# Designing a nanobody against a DUF2284 domain-containing protein

Target, a bacterial DUF2284 domain-containing protein: MAKIVKVKVSSEVLLQDMEKFRQRAIEIGATDAKIITTDMVIIDERVRAKCTYPKCDFYGTNANCPPHAMDLDQVRKLVESYRYAIFTMLRCGTREIIKETNQVQAKNYEIVGRLEAEAFYEGYHLALAFGGGPCKQLWCPDQDCAVLQGHSCRVRLKSRSSMEGEGMDAFSMAINAGWEIYPIGTNMDPKEAPYGTKLGIVFIY

Starting nanobody, numbered sequentially rather than by an antibody scheme: EVQLVESGGGLVQAGGSLRLSCVASGISFERLFVAWYRQPPGNERDWVATITRKDIDYADSVKGRFTVSRDNAKNTLYLQMNSLEPEDTATYYCWDVIYQIWGQGTLVTVSS

Folding the sequences together gives this model.
């Protein structure tokens, strides 16, 4: 049952709802989730630079990656318009990250997308989710992006922007939140790290 | 090990003041998101105040009388309680929202 839109929320009600969303993220499949304030979100030009130097295979190929992603000053304004977010972590085996990237990335997007929808129906009508990794890799690898062609997104209910595509330093944010993060490379021996991690965020209020 | 420890509770007459402390160990209040709650005898926990890096909110029943502050060097939050009333009698708890940790509580008794 959809709830009335919550334009102003007392801190007590907000904390109760944020705890429900945190627990819900874990029920959907996140390994862990934390309530954070938006001043903990790090927007860094160097994150955006990694899309260009050298140019990423997904650069310019979809509406959610540079140069079509938001300008970082606009991302900063967007983040500042919220107070609270749910920060999600999905831990998986190093082998899974290296060999089954799409499956893990799709699960990560499912977590934040479902949480966004549930928050929307709870009355947080501006809830907004970000996942990890480019949407084109998952759903449109062999097709041109419909949005760039002037049409609706083919996977509108599933597709989201990524934290790193919008310039968020998800790894530093995770370390600051108390999680252990290990970098994983495609040529890495799986034994060189204990696990891999996918991150997501849902801005709630 | 991560812990929050409240202290500073005690017996005080109505109209008096107390300052409670919440000391963190194993975590830093640098990324501050903490709430104070209180549990009156025989009742459920009631929200008192929330402090983040940018904002502090108070319950209407304590606004103007209670003030939250912090000392980052001591990794400590304070709850300054002034103009205490018998209705403020409760066990006071701090709760770190990010790490999901409660302190053990400190008892405040306000006599008439």
């Amino acid at each position: 049952m959809a709830k009335i839109v919550k334009v102003k929320v007392s801190s007590e009600v907000l904390l109760q709802d944020m705890e429900k969303f945190r627990q819900r993220a874990i029920e959907i499949g996140a390994t862990d989730a934390k309530i954070i304030t938006t001043d903990m979100v790090i927007i860094d030009e160097r994150v955006r630079a990694k899309c260009t130097y050298p140019k990423c295979d997904f650069y310019g190929t979809n509406a959610n990656c540079p140069p079509h992603a938001m300008d970082l000053d606009q991302v900063r304004k967007l983040v500042e318009s919220y107070r609270y977010a749910i920060f999600t972590m999905l831990r998986c085996g190093t082998r899974e990250i290296i060999k089954e990237t799409n499956q893990v990335q799709a699960k990560n997007y499912e977590i934040v997308g479902r949480l966004e929808a549930e928050a929307f129906y709870e009355g947080y009508h501006l809830a907004l989710a970000f996942g990890g990794g480019p949407c084109k890799q998952l759903w449109c690898p062999d097709q041109d992006c419909a949005v760039l062609q002037g049409h609706s997104c083919r996977v509108r209910l599933k597709s989201r922007s990524s934290m790193e595509g919008e310039g968020m330093d998800a790894f530093s944010m995770a370390i600051n939140a108390g999680w252990e993060i290990y970098p994983i490379g495609t040529n890495m021996d799986p034994k060189e790290a204990p696990y891999g991690t996918k991150l997501g965020i849902v801005f709630i209020y | 090990e991560v812990q929050l420890v409240e202290s500073g509770g005690g017996l005080v007459q109505a109209g008096g003041s107390l300052r409670l402390s919440c000391v963190a160990s194993g975590i830093s209040f640098e990324r501050l998101f903490v709430a104070w709650y209180r549990q009156p005898p025989g009742n459920e926990r009631d929200w008192v105040a929330t402090i983040t890096r940018k904002d502090i909110d108070y319950a209407d029943s304590v606004k103007g009388r209670f003030t939250v502050s912090r000392d980052n060097a001591k990794n400590t939050l304070y709850l300054q309680m002034n103009s205490l009333e018998p209705e403020d009698t409760a066990t006071y708890y701090c709760w770190d929202v990010i790490y999901q940790i409660w302190g053990q509580g400190t008892l405040v008794t306000v006599s008439s």

All structures and binding outcomes here are computed predictions, and none comes from an experiment.

1. The first mutant makes the substitution I98H in the binder's CDR3, where I98 rests against target M40. It outperforms the starting design in silico and becomes the baseline, the design on which further mutants are built. H98 keeps the M40 contact, adds target K34 and A177, and hydrogen bonds to the backbone of target I35. The likely advantage is that histidine can both pack and pair with a strand's backbone, whereas an isoleucine side chain can only pack.

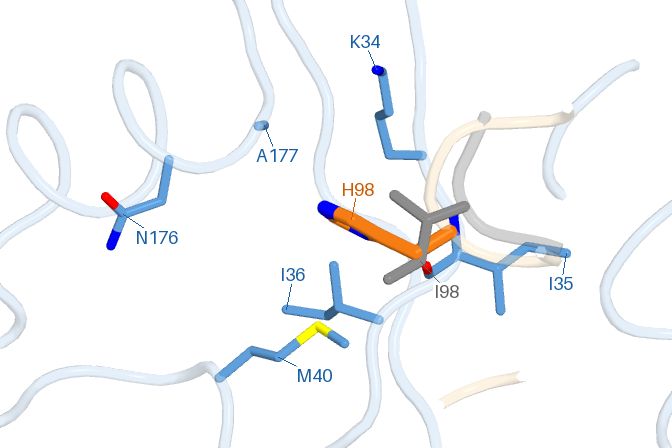
I98H, with the old side chain in gray, the new one in orange, and target residues including K34, I35, M40 and A177 in blue. These views use one predicted model apiece and draw its polar contacts as dashes; some don't hold up in repeat predictions, and the text doesn't count them.

2. T50V alters a CDR2 residue that only grazes target L15 and Y84. The mutant performs about level with the baseline in silico, so T50 stays. V50 sits more fully against L15, but binder D57 loses its salt bridge to target R83. The nonpolar gain and the polar loss may cancel.

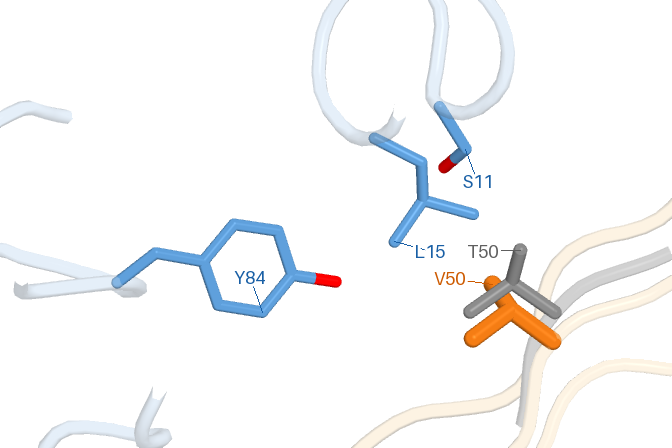
T50V beside target S11, L15 and Y84.

3. R31G, V97I and Q100S come together. In CDR1, R31 lies against target M40 and N176; in CDR3, V97 touches target L15 and I35, and Q100 hydrogen bonds to target E19 and R22. The combination underperforms in silico. G31 has no stable contact, I97 keeps only I35, and S100 merely brushes E19 and R22. Binder F33 also loses target L15, I35 and Y84. Reduced packing is a plausible cause, though no single substitution can be blamed.

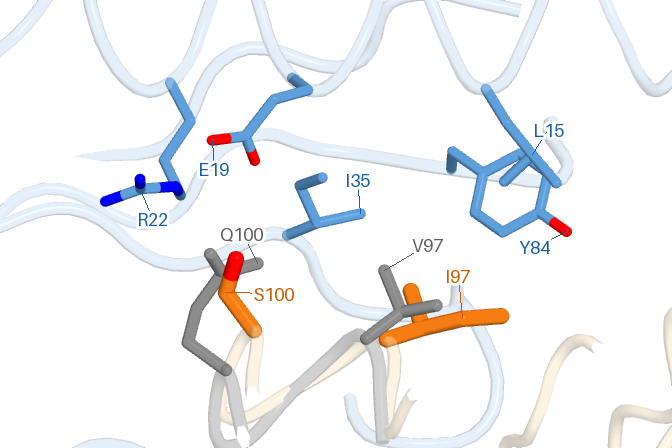
Q100S and V97I with target L15, E19, R22 and I35.

4. This mutant combines R53K, D57I and Q100H. In CDR2, R53 forms a salt bridge with target D39, while D57 pairs with target R83 and hydrogen bonds to S11. Binder Q100 bonds to target E19 and R22. In silico, the mutant underperforms by a wide margin. It yields no reliable pose, so the cause is uncertain, although isoleucine cannot supply either polar interaction of D57.

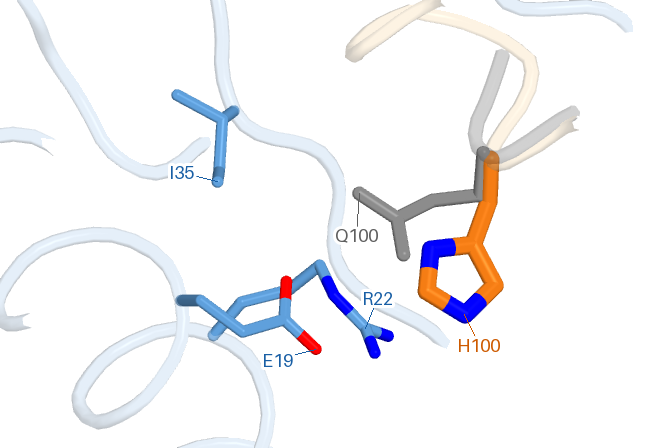
Q100H laid onto the baseline's pose, near target E19, R22 and I35.

5. R31Q, F33Y and A35N all fall in CDR1. R31 contacts target M40 and N176, F33 nestles among target L15, I35, I36, T37 and Y84, and A35 just reaches L15. The mutant greatly underperforms in silico and cannot be placed on the target with confidence. Adding polar groups around a largely nonpolar patch may be costly, but the three effects are not separable here.

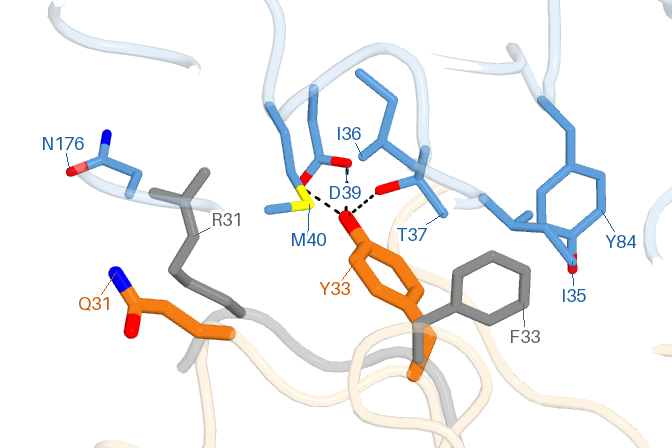
F33Y and R31Q with target residues including I35, T37, M40, Y84 and N176.

6. R53P replaces only the CDR2 arginine that pairs with target D39. The result falls far below the baseline in silico, with no dependable pose. Proline removes the positive charge and restricts the backbone, and either effect could explain the drop.

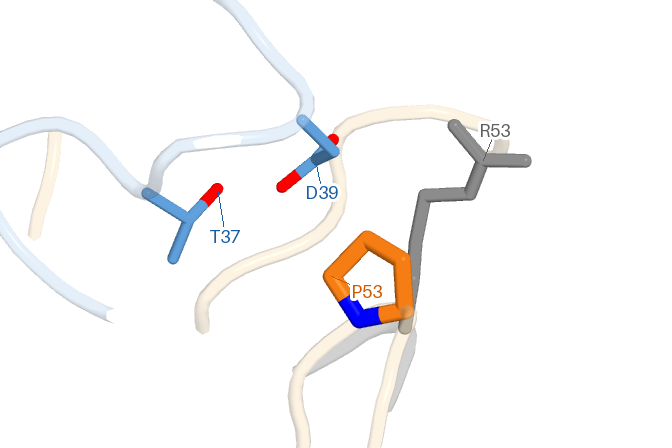
R53P next to target T37 and D39.

7. R31Q, F33L and D57Q change the binder residues that meet, respectively, target M40 and N176, the patch around L15 and I35, and S11 and R83. This mutant underperforms heavily in silico, and its placement is unresolved. Leucine may fill the patch less well than a flat ring, and glutamine cannot form the R83 salt bridge, but neither explanation is tested alone.

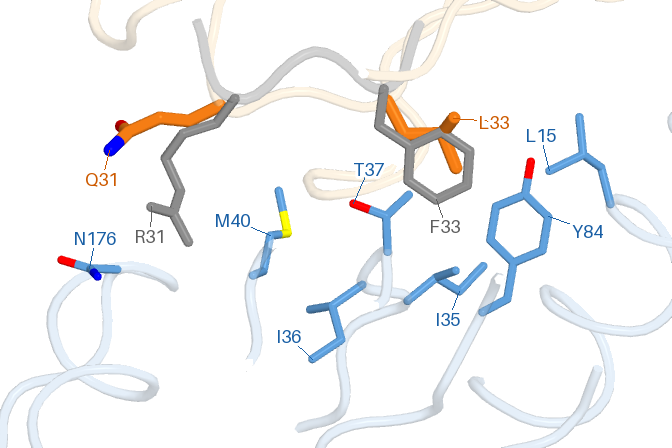
F33L and R31Q with target residues including L15, I35, M40, Y84 and N176.

8. F33Y by itself adds a hydroxyl to the CDR1 ring that touches target L15, I35, I36, T37 and Y84. In silico it underperforms sharply, leaving no trustworthy pose. The site probably lacks either room or a hydrogen-bond partner for the hydroxyl. This substitution alone could account for the outcome of mutant 5.

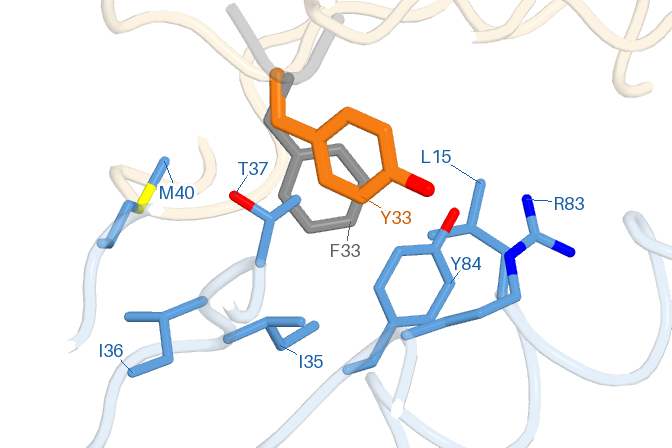
F33Y laid onto the baseline's pose, among target residues including L15, I35, I36, T37 and Y84.

9. Y99S changes a CDR3 residue that hydrogen bonds to the backbone of target N176. The mutant underperforms the baseline in silico. S99 makes no lasting contact, and neighboring binder H98 loses its packing against target K34. Serine retains a hydroxyl but seems too short to reach a partner.

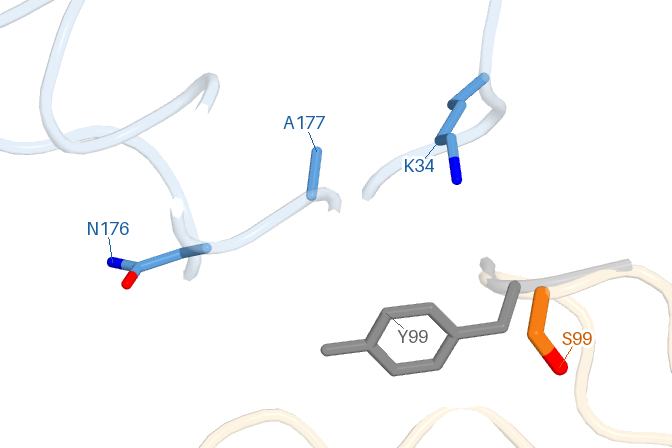
Y99S with target K34, N176 and A177.

10. W95T, H98F and Y99L all alter CDR3. W95 leans on target L15, H98 touches target K34, M40 and A177 and bonds to the I35 backbone, and Y99 bonds to the backbone of target N176. Together the substitutions underperform severely in silico, and no clear binding geometry emerges. Phenylalanine and leucine side chains cannot make those hydrogen bonds, and threonine offers much less surface than tryptophan, so any of the three may contribute.

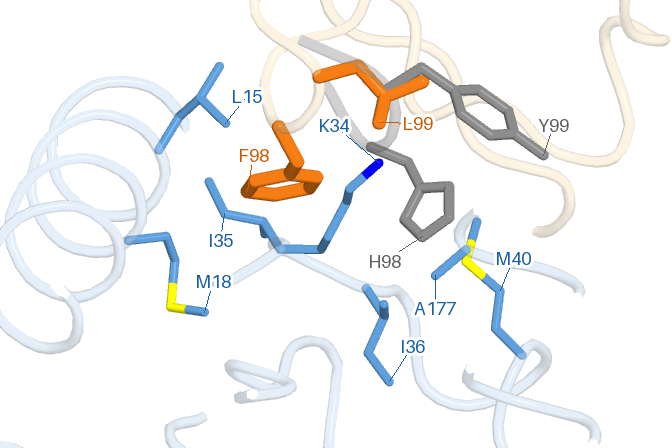
H98F and Y99L laid onto the baseline's pose, near target residues including K34, I35, M40 and A177.

11. Y99A puts a methyl group in place of the binder side chain that bonds to target N176. The baseline far outperforms this mutant in silico. There is no reliable pose to inspect, but alongside Y99S the result suggests that position 99 needs a polar group with enough reach.

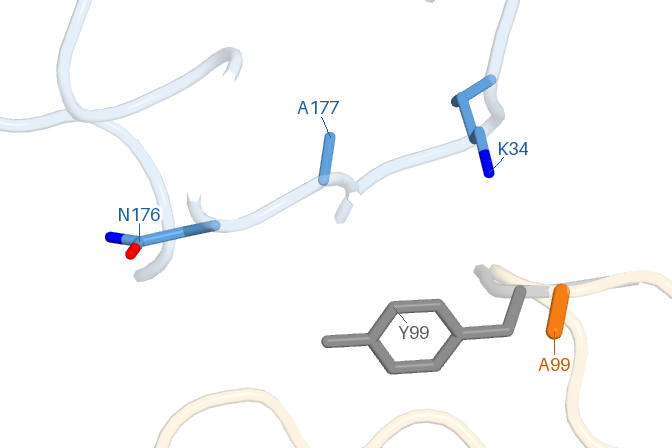
Y99A with target K34, N176 and A177.

12. R31L, D57F and Y99Q span all three CDRs. R31 contacts target M40 and N176, D57 engages target S11 and R83, and Y99 bonds to the N176 backbone. Underperformance in silico is large, and the pose is undetermined. Placing a bulky nonpolar ring where an acid meets R83 is one possible cause among the three changes.

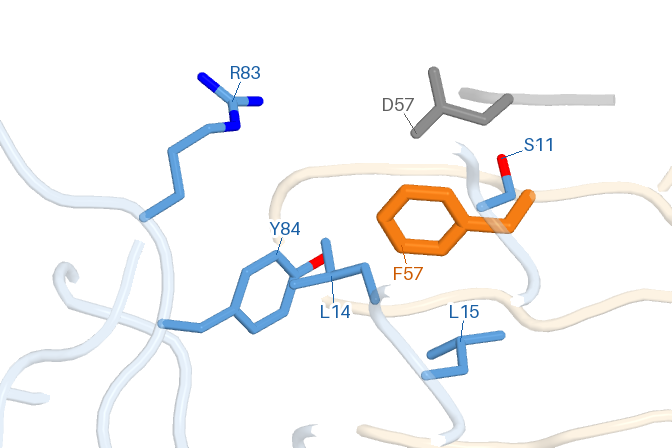
D57F near target S11, L14, L15, R83 and Y84.

13. R31Y exchanges the CDR1 arginine lying against target M40 and N176 for an aromatic residue. It underperforms in silico. Y31 keeps both contacts and even adds a hydrogen bond to N176, so the contacts do not explain the decline.

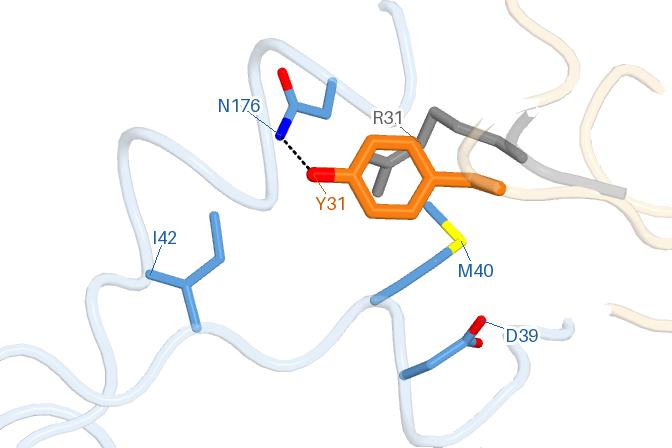
R31Y with target D39, M40, I42 and N176.

14. R53H changes the binder's salt-bridge partner for target D39. In silico, the baseline outperforms the mutant. H53 still touches D39, but without the salt bridge. Binder T50, T52 and K54 gain contacts with target S11, Y84 and E80, respectively, while binder D57 loses its bonds to target S11 and R83, and binder Q100 its hydrogen bond to R22. Histidine is mostly neutral, and the new contacts apparently do not repay the lost polar ones.

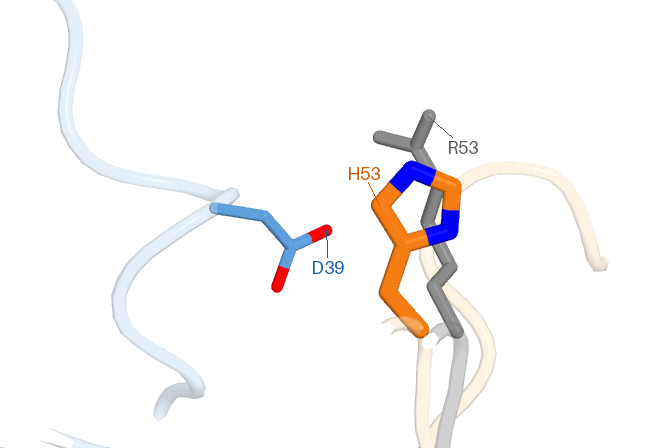
R53H beside target D39.

15. This mutant carries D57E, Y99N and Q100S. In the baseline, D57 engages target S11 and R83, Y99 bonds to the backbone of target N176, and Q100 bonds to target E19 and R22. The mutant far outperforms the baseline in silico and replaces it. E57 keeps the S11 hydrogen bond and the R83 salt bridge, N99 hydrogen bonds to target K34, and S100 bonds to R22. Binder W47 gains a backbone hydrogen bond with target E12, and binder W95 now rests on E19. Against this, binder D55 loses its salt bridge to R83, and binder D46 approaches the like-charged E12. The interface may settle into a better overall fit, but no one substitution can take the credit; Q100S also appears in the underperforming mutant 3.

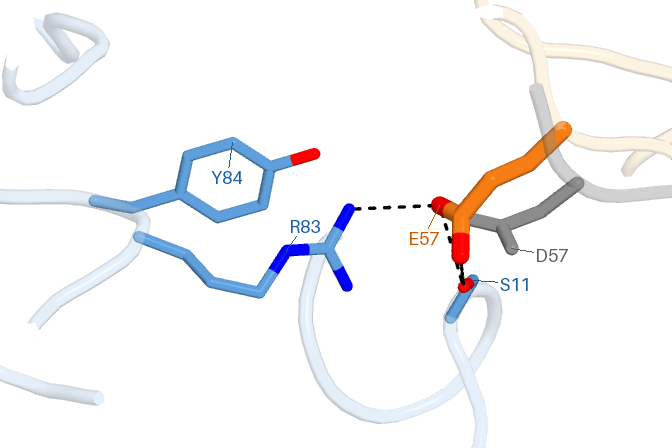
D57E with target S11, R83 and Y84.

16. S100E replaces the new baseline's CDR3 serine, which hydrogen bonds to target R22. The mutant underperforms steeply in silico. E100 forms a salt bridge with R22 but also sits near the negative charge of target E19, and the binder loses both the W47 hydrogen bond to E12 and the W95 contact with E19. Repulsion from E19 and these losses probably outweigh the new ion pair.

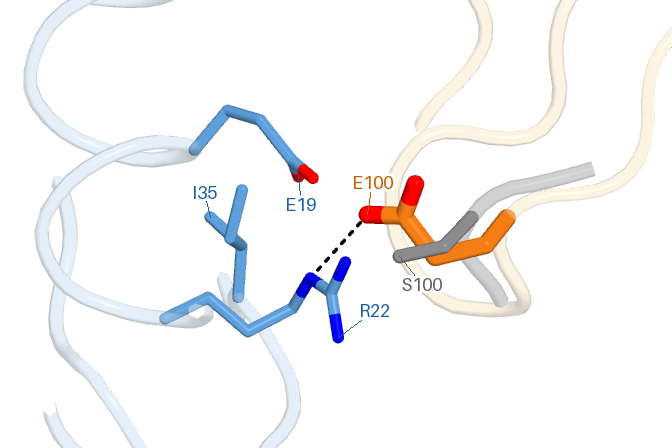
S100E with target E19, R22 and I35.

The best design overall is mutant 15, which carries D57E, I98H, Y99N and Q100S. It far outperforms the starting nanobody in silico, and its interface is predicted with confidence.

Final sequence: EVQLVESGGGLVQAGGSLRLSCVASGISFERLFVAWYRQPPGNERDWVATITRKDIEYADSVKGRFTVSRDNAKNTLYLQMNSLEPEDTATYYCWDVHNSIWGQGTLVTVSS

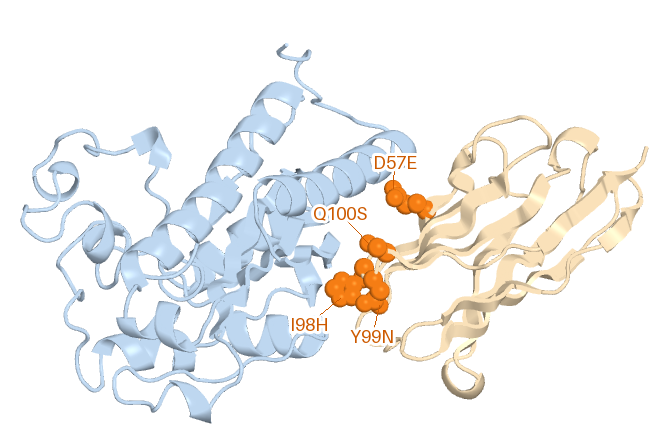
The final complex, with the target in pale blue, the binder in pale orange, and side chains that differ from the start as orange spheres.

For this target, the predictions favor a nonpolar center surrounded by well-matched polar contacts. At the center, binder position 33 needs phenylalanine against target L15, I35, I36, T37 and Y84, with binder V97 also on I35. Histidine at 98, the only improvement traced to a single substitution, combines packing with a hydrogen bond to the target's I35 backbone. Around these, the predictions favor arginine at 31 against target M40 and N176, arginine at 53 opposite target D39, and an acid at 57 facing target S11 and R83. Position 99 appears to need a polar side chain that reaches the target, and position 100 a neutral hydrogen-bonding one, although E57, N99 and S100 are supported only as a set. The changes to avoid, because each alone weakens predicted binding, are tyrosine at 31 or 33, proline or histidine at 53, serine or alanine at 99, and glutamate at 100 beside target E19.